A binder to this site on an acetyltransferase domain-containing protein faces a mixed chemical problem: strands bearing aromatic and aliphatic side chains are bordered by loops rich in charge. All structures and binding effects described here were computed, not measured.

Target sequence: MKEEFIYHKADDHTSIMTSNGEGICHVAIDKIEKSCAYIYDVSVEEKHRRKGYGNKLIEEAENVARNLGANVVSLLAEKDKFTVDWYKRKGYKPLFSDEKYITLYKNI

Starting nanobody: QVQLQESGGGLVQAGGSLRLSCAVSGITISTSYMYWYRQAPGKQRELVAIIVGIGTTKYADSAKGRFTISRDNTKNTVYLQMDNLKPEDTAVYYCNAQYVLSQYWGQGTQVTVSS

Computed backbone of the complex, before any changes:
């Protein structure tokens, strides 16, 4: 069985990294509203984005959140058309925004 | 009940520094998206800084290099250190929290920078 992801559990979050080290994000479940999880700092190396690592990383973050008991995830993204459209294609909906950043959510 | 209470504003001369505080109750800041916004008279409210649950910070261009957002999870308090203040930084500064799928605002604290 090939491992696709490496996990590091800290006190307040779980880090998810692709086995090649090129993609990373962090997942935290809310300490009070445990049906809600947050995905932080999604990052994929530029040279690997066209290989679908971003899609796989987000899907695994959603799986981790679901396994922790969440049924909704939220994340903060830069408010540019490419990034927002990418999250929308993944089923994310806009929540709040300002001139530079947008919060998006998805029912999982 | 969620409450955000800003403090630390005041009158300062250009070049000076202030540290704003936002004391939060009713929610935990360690997993919230915490923001500072500001609004000068006659202008739209604008982003100043963000800190997210794992500690990542983001800044508006006008704040980069001069302002620092931070937090103390044990005091459930968010801070904005403002250095090298300029008259154009004069505004009411608001703390904002996005928690779960809602957002909450403080009442604001006035910062006035004189030349």

Residues are numbered sequentially along each chain, without an antibody numbering scheme. Each mutant carried one nanobody mutation and was compared with the baseline, the best design up to that point.

## Mutant I54P

Ile54, in CDR2, packed against target His13, His26, Tyr40 and Asp41. The mutant was predicted to bind about as well as the baseline. Proline retained only His26 and Tyr40, suggesting that a compact nonpolar residue sufficed.

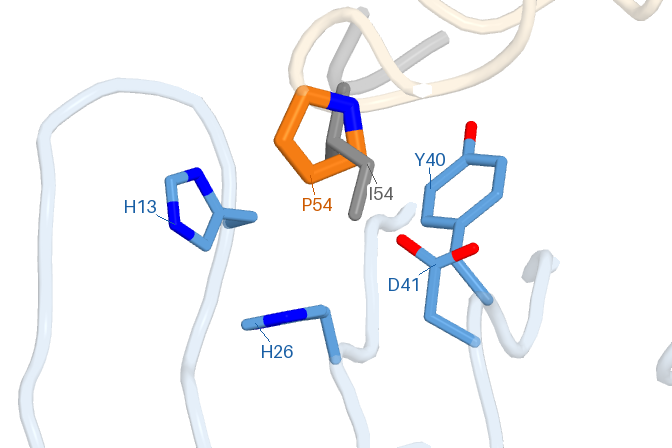
I54P near target His13, His26, Tyr40 and Asp41, with the old side chain gray, the new one orange and target residues blue. Dashes in these pictures mark polar contacts in a single prediction; only those that persist from model to model count as bonds in the text.

## Mutant Y59K

Tyr59, in CDR2, grazed target Lys100. With Y59K, the baseline was matched in predicted binding. Lysine was equally peripheral, which probably made its charge unimportant.

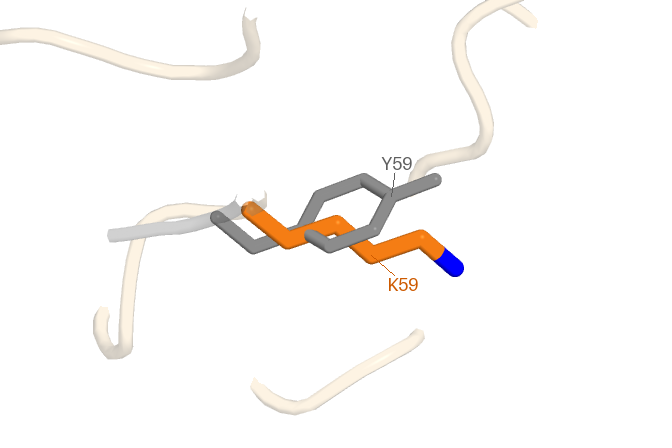
Y59K, with no target residue close enough to draw.

## Mutant Y33F

Tyr33, in CDR1, packed against target Tyr38, Tyr40, Leu75, Leu76 and Thr103 and hydrogen-bonded to the backbone of Ser74 and Leu75. Y33F brought a predicted gain in affinity and became the baseline. Phenylalanine kept the packing without the hydrogen bonds, which may not have repaid the cost of stripping water from the hydroxyl.

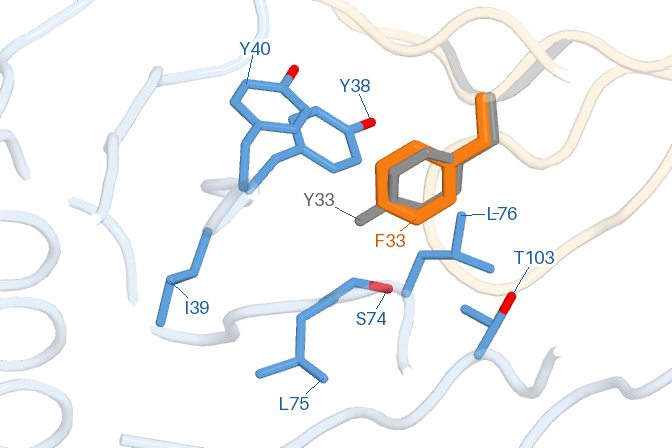
Y33F among target Tyr38, Tyr40, Ser74, Leu75, Leu76 and Thr103.

## Mutant I27T

Ile27, in CDR1, only brushed target Ile32. The mutant was predicted to bind far worse. Threonine packed against Ile32, but binder Thr31 and Leu47 lost hydrogen bonds to target Asp30 and Glu99. Isoleucine may have supported the loop's shape.

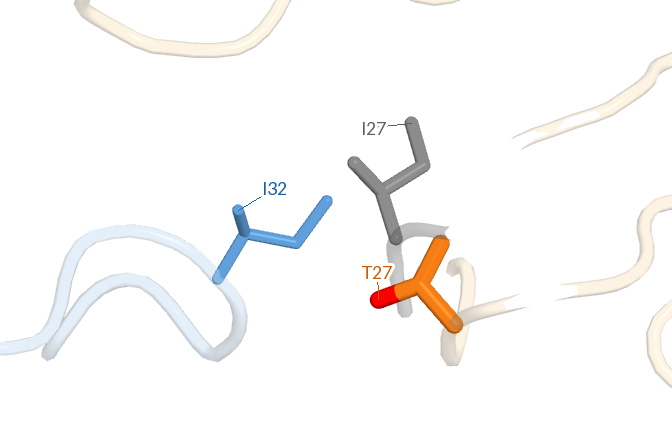
I27T beside target Ile32.

## Mutant L101W

Leu101, in CDR3, lay against target Val72, Leu95 and Tyr105. The baseline remained by far the better predicted binder. Tryptophan reached the same residues, but neighboring binder Val100 lost target Glu33, suggesting that the bulky ring fitted poorly.

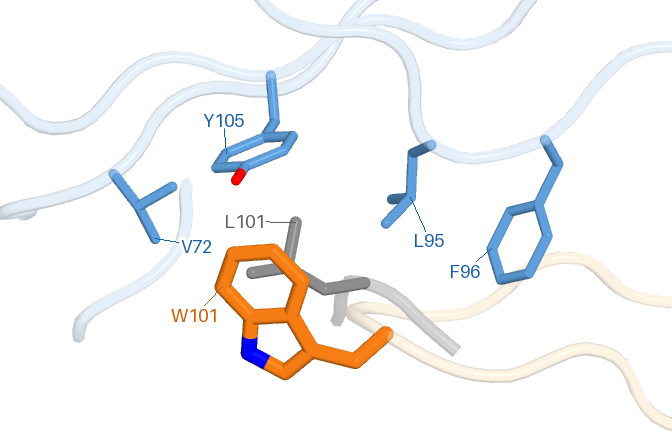
L101W near target Val72, Leu95, Phe96 and Tyr105.

## Mutant T31H

Thr31, in CDR1, packed against target Tyr38 and hydrogen-bonded to Asp30 and, through the backbone, Tyr40. After T31H, computed affinity was about level with the baseline. Histidine lost both bonds and packed against target Asp12, Ala28 and Tyr38; a polar ring in these acidic surroundings may have compensated.

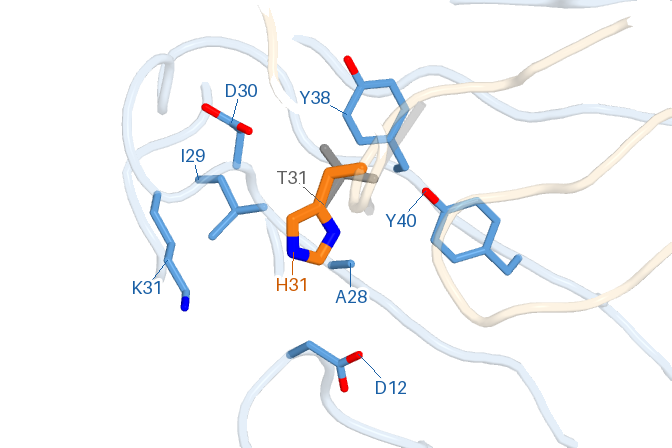
T31H near target Asp12, Ala28, Asp30 and Tyr38.

## Mutant Y99Q

Tyr99, in CDR3, packed against and hydrogen-bonded to target Asp30. The mutant was expected to bind about equally well. Glutamine preserved both interactions, so the aromatic ring appeared dispensable.

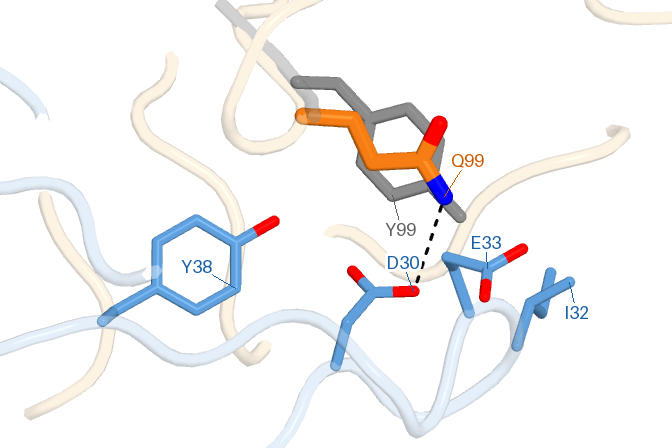
Y99Q near target Asp30, Ile32, Glu33 and Tyr38.

## Mutant I54V

In this baseline, Ile54 contacted target His13, His26 and Tyr40. I54V matched the baseline in modelled binding. Valine, also branched and nonpolar, reached the same residues, apparently without needing the extra carbon.

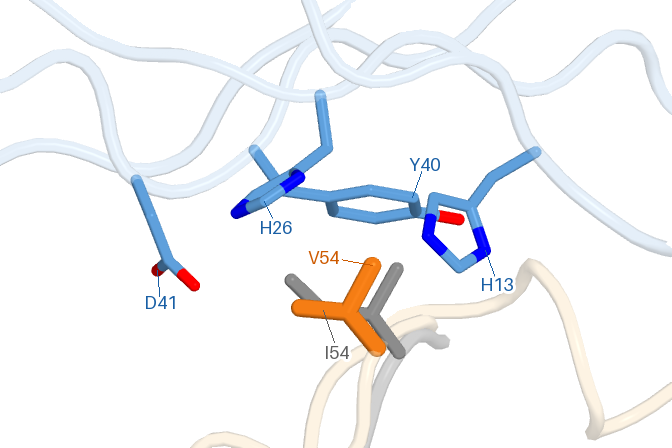
I54V near target His13, His26 and Tyr40.

## Mutant L101P

Leu101 covered the hydrophobic patch of target Val72, Leu95 and Tyr105. L101P caused a large predicted loss of affinity. Proline only skimmed Leu95, probably leaving the patch exposed while constraining the CDR3 backbone.

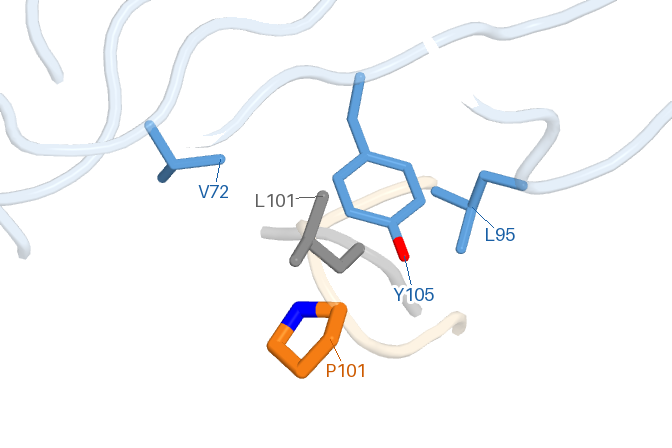
L101P near target Val72, Leu95 and Tyr105.

## Mutant F33V

Phe33 sat among target Tyr38, Tyr40, Leu75, Leu76 and Thr103. The mutant was predicted to bind far more weakly. Valine kept only a marginal contact with Leu76 and was probably too short to fill the space left by the ring.

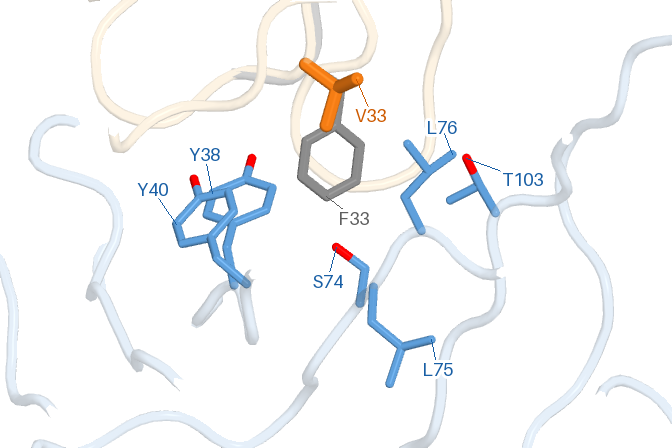
F33V among target Tyr38, Tyr40, Leu75, Leu76 and Thr103.

## Mutant V52Y

Val52, in CDR2, packed against target Tyr40. V52Y outperformed the baseline in predicted binding and replaced it. Tyrosine kept Tyr40, reached target Leu76 and hydrogen-bonded to Asp41. This pairing of ring and hydroxyl apparently outweighed losses nearby, including the backbone hydrogen bond from binder Thr31 to target Tyr40.

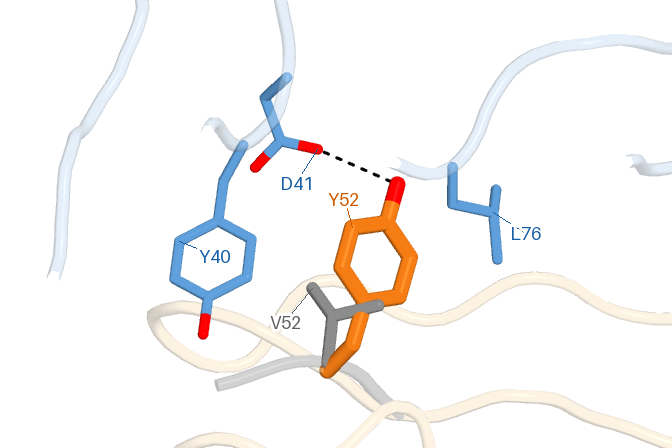
V52Y near target Tyr40, Asp41 and Leu76.

## Mutant I54F

Ile54 now touched only target His13 and His26. After I54F, computed affinity fell below the baseline. Phenylalanine added target Tyr40, but binder Thr56 no longer packed against target Asp41, suggesting that the larger side chain crowded the loop.

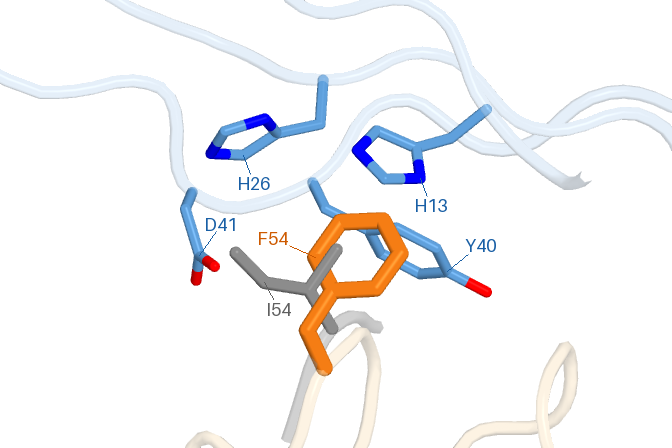
I54F near target His13, His26, Tyr40 and Asp41.

## Mutant T31L

Thr31 hydrogen-bonded to target Asp30 and, through the backbone, to Tyr38, against which it also packed. The mutant was predicted to bind far worse. Leucine packed against target Ala28, Ile29, Asp30 and Tyr38 without hydrogen bonds, and binder Tyr52 lost its bond to target Asp41. Histidine had been tolerated without threonine's bonds, so the likelier problem was a nonpolar group pressed against the Asp30 carboxylate.

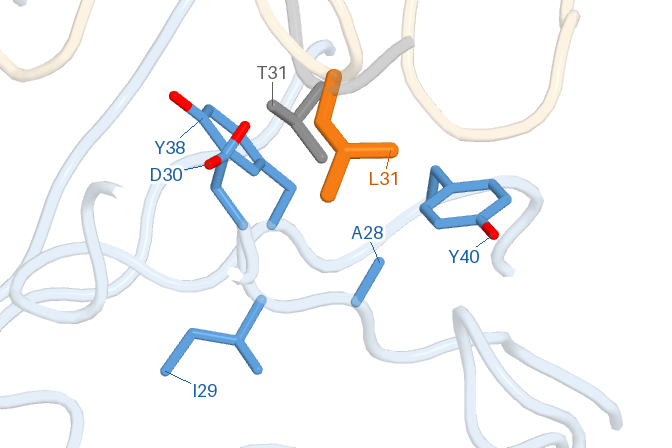
T31L near target Ala28, Ile29, Asp30 and Tyr38.

## Mutant I54A

Ile54 rested on target His13 and His26. Compared with I54A, the baseline was the better predicted binder. Alanine made no persistent target contact and was probably too small, whereas valine and proline had still reached His26.

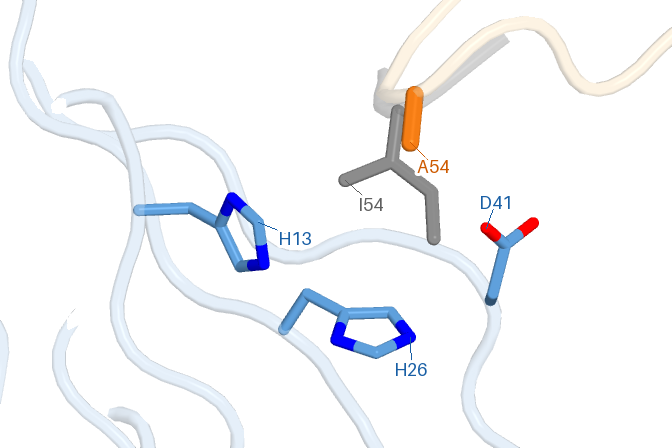
I54A near target His13, His26 and Asp41.

## Mutant G53F

Gly53, in CDR2, lightly touched target Tyr40. G53F produced a large predicted loss of affinity. The mutant could not be placed reliably on the target, leaving its contacts unknown. There may have been no room for a ring, or the turn may have required glycine's flexibility.

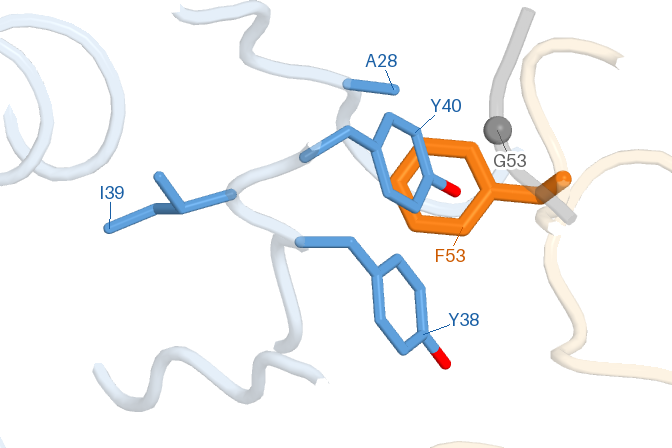
G53F laid onto the earlier design's pose, near target Ala28, Tyr38, Ile39 and Tyr40.

## Mutant V100L

Val100, in CDR3, packed against target Glu33 and Cys36 and made a backbone hydrogen bond with Tyr38. The mutant was expected to bind about as well as the baseline. Leucine kept these contacts and added target Asp30, while binder Leu101 lost target Val72, perhaps an even exchange.

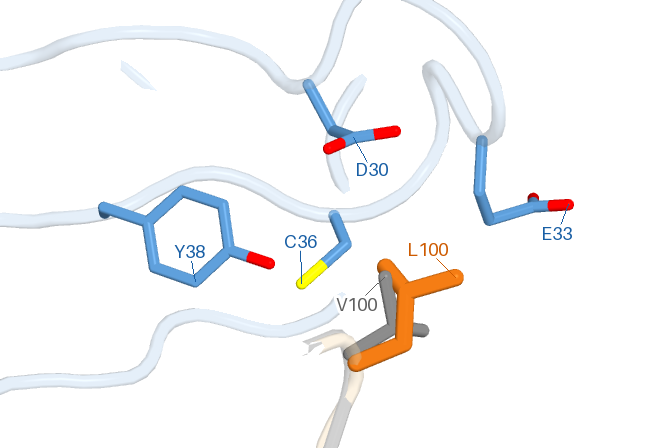
V100L near target Asp30, Glu33, Cys36 and Tyr38.

## Mutant K58S

Lys58, in CDR2, packed against target Tyr101. The baseline far outperformed K58S in modelled binding. Serine still touched Tyr101 and gained a hydrogen bond to it, but binder Tyr37 and Gln98 lost packing against target Asp98 and Thr103. Lysine's length, or its positive charge on this acid-rich surface, may have mattered more.

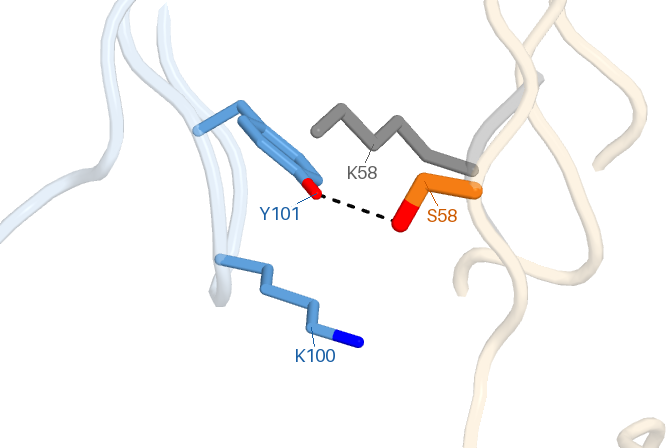
K58S near target Lys100 and Tyr101.

## Mutant S32A

Ser32, in CDR1, had no persistent target contact. S32A gave a predicted gain in affinity and was carried forward. Alanine made no lasting contact either, but binder Thr31 regained its backbone hydrogen bond with target Tyr40, and binder Tyr52 packed against target Asp41. The effect was probably indirect, through the seating of the loop.

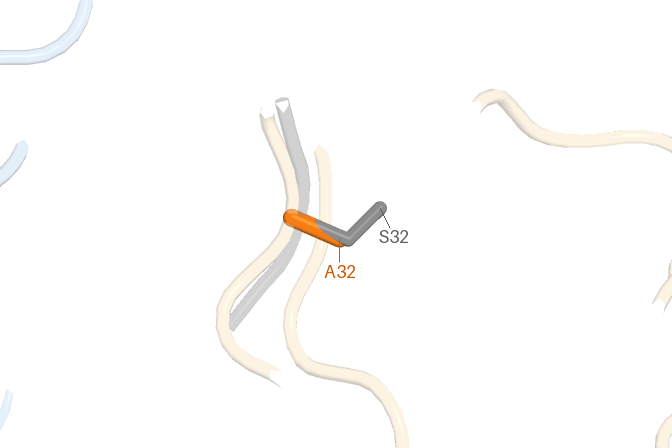
S32A, with no target residue close enough to draw.

## Mutant Y35F

Tyr35, in CDR1, made glancing contacts with target Leu76, Asp98 and Thr103. The mutant was predicted to bind about equally well. Phenylalanine packed against Leu76, while binder Gln98 lost packing against target Thr103; the hydroxyl seemed to matter little overall.

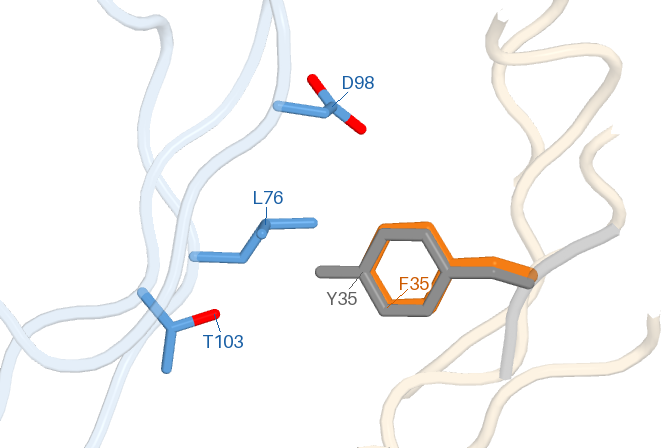
Y35F near target Leu76, Asp98 and Thr103.

## Final design and site preferences

The best design combined Y33F, V52Y and S32A. It was predicted to bind far better than the starting nanobody, with a confidently modelled interface.

Final sequence: QVQLQESGGGLVQAGGSLRLSCAVSGITISTAFMYWYRQAPGKQRELVAIIYGIGTTKYADSAKGRFTISRDNTKNTVYLQMDNLKPEDTAVYYCNAQYVLSQYWGQGTQVTVSS

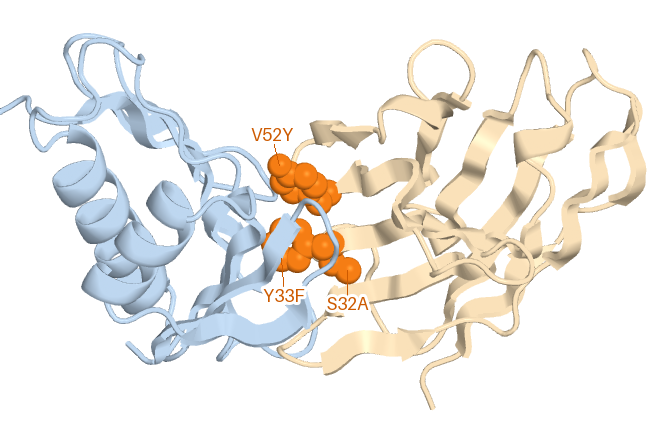
The final complex, with the target pale blue, the binder pale orange and the side chains changed by S32A, Y33F and V52Y as orange spheres.

The predictions favored closely fitted nonpolar groups on the target's strands. Binder position 33 needed an aromatic ring, preferably phenylalanine, among target Tyr38, Tyr40, Leu75, Leu76 and Thr103. Position 52 favored tyrosine, linking target Tyr40 and Leu76 to Asp41. At position 101, leucine suited target Val72, Leu95 and Tyr105, and position 54 preferred a medium-sized nonpolar residue against target His26.

Near the acidic loops, the models favored polar groups: threonine or histidine at binder position 31, tyrosine or glutamine at 99, and lysine at 58 against target Tyr101. Binder Tyr37, Thr56 and Gln98 hydrogen-bonded to target Asp98, Asp41 and Thr103, respectively, but were not varied. Ile27, Ala32 and Gly53 were preferred in the binder despite little direct contact, while positions 35, 59 and 100 tolerated the mutations tried.

The predictions argued against shrinking binder positions 33 or 58, moving far from the original size at 54 or 101, placing leucine at 31 or threonine at 27, and adding bulk at 53.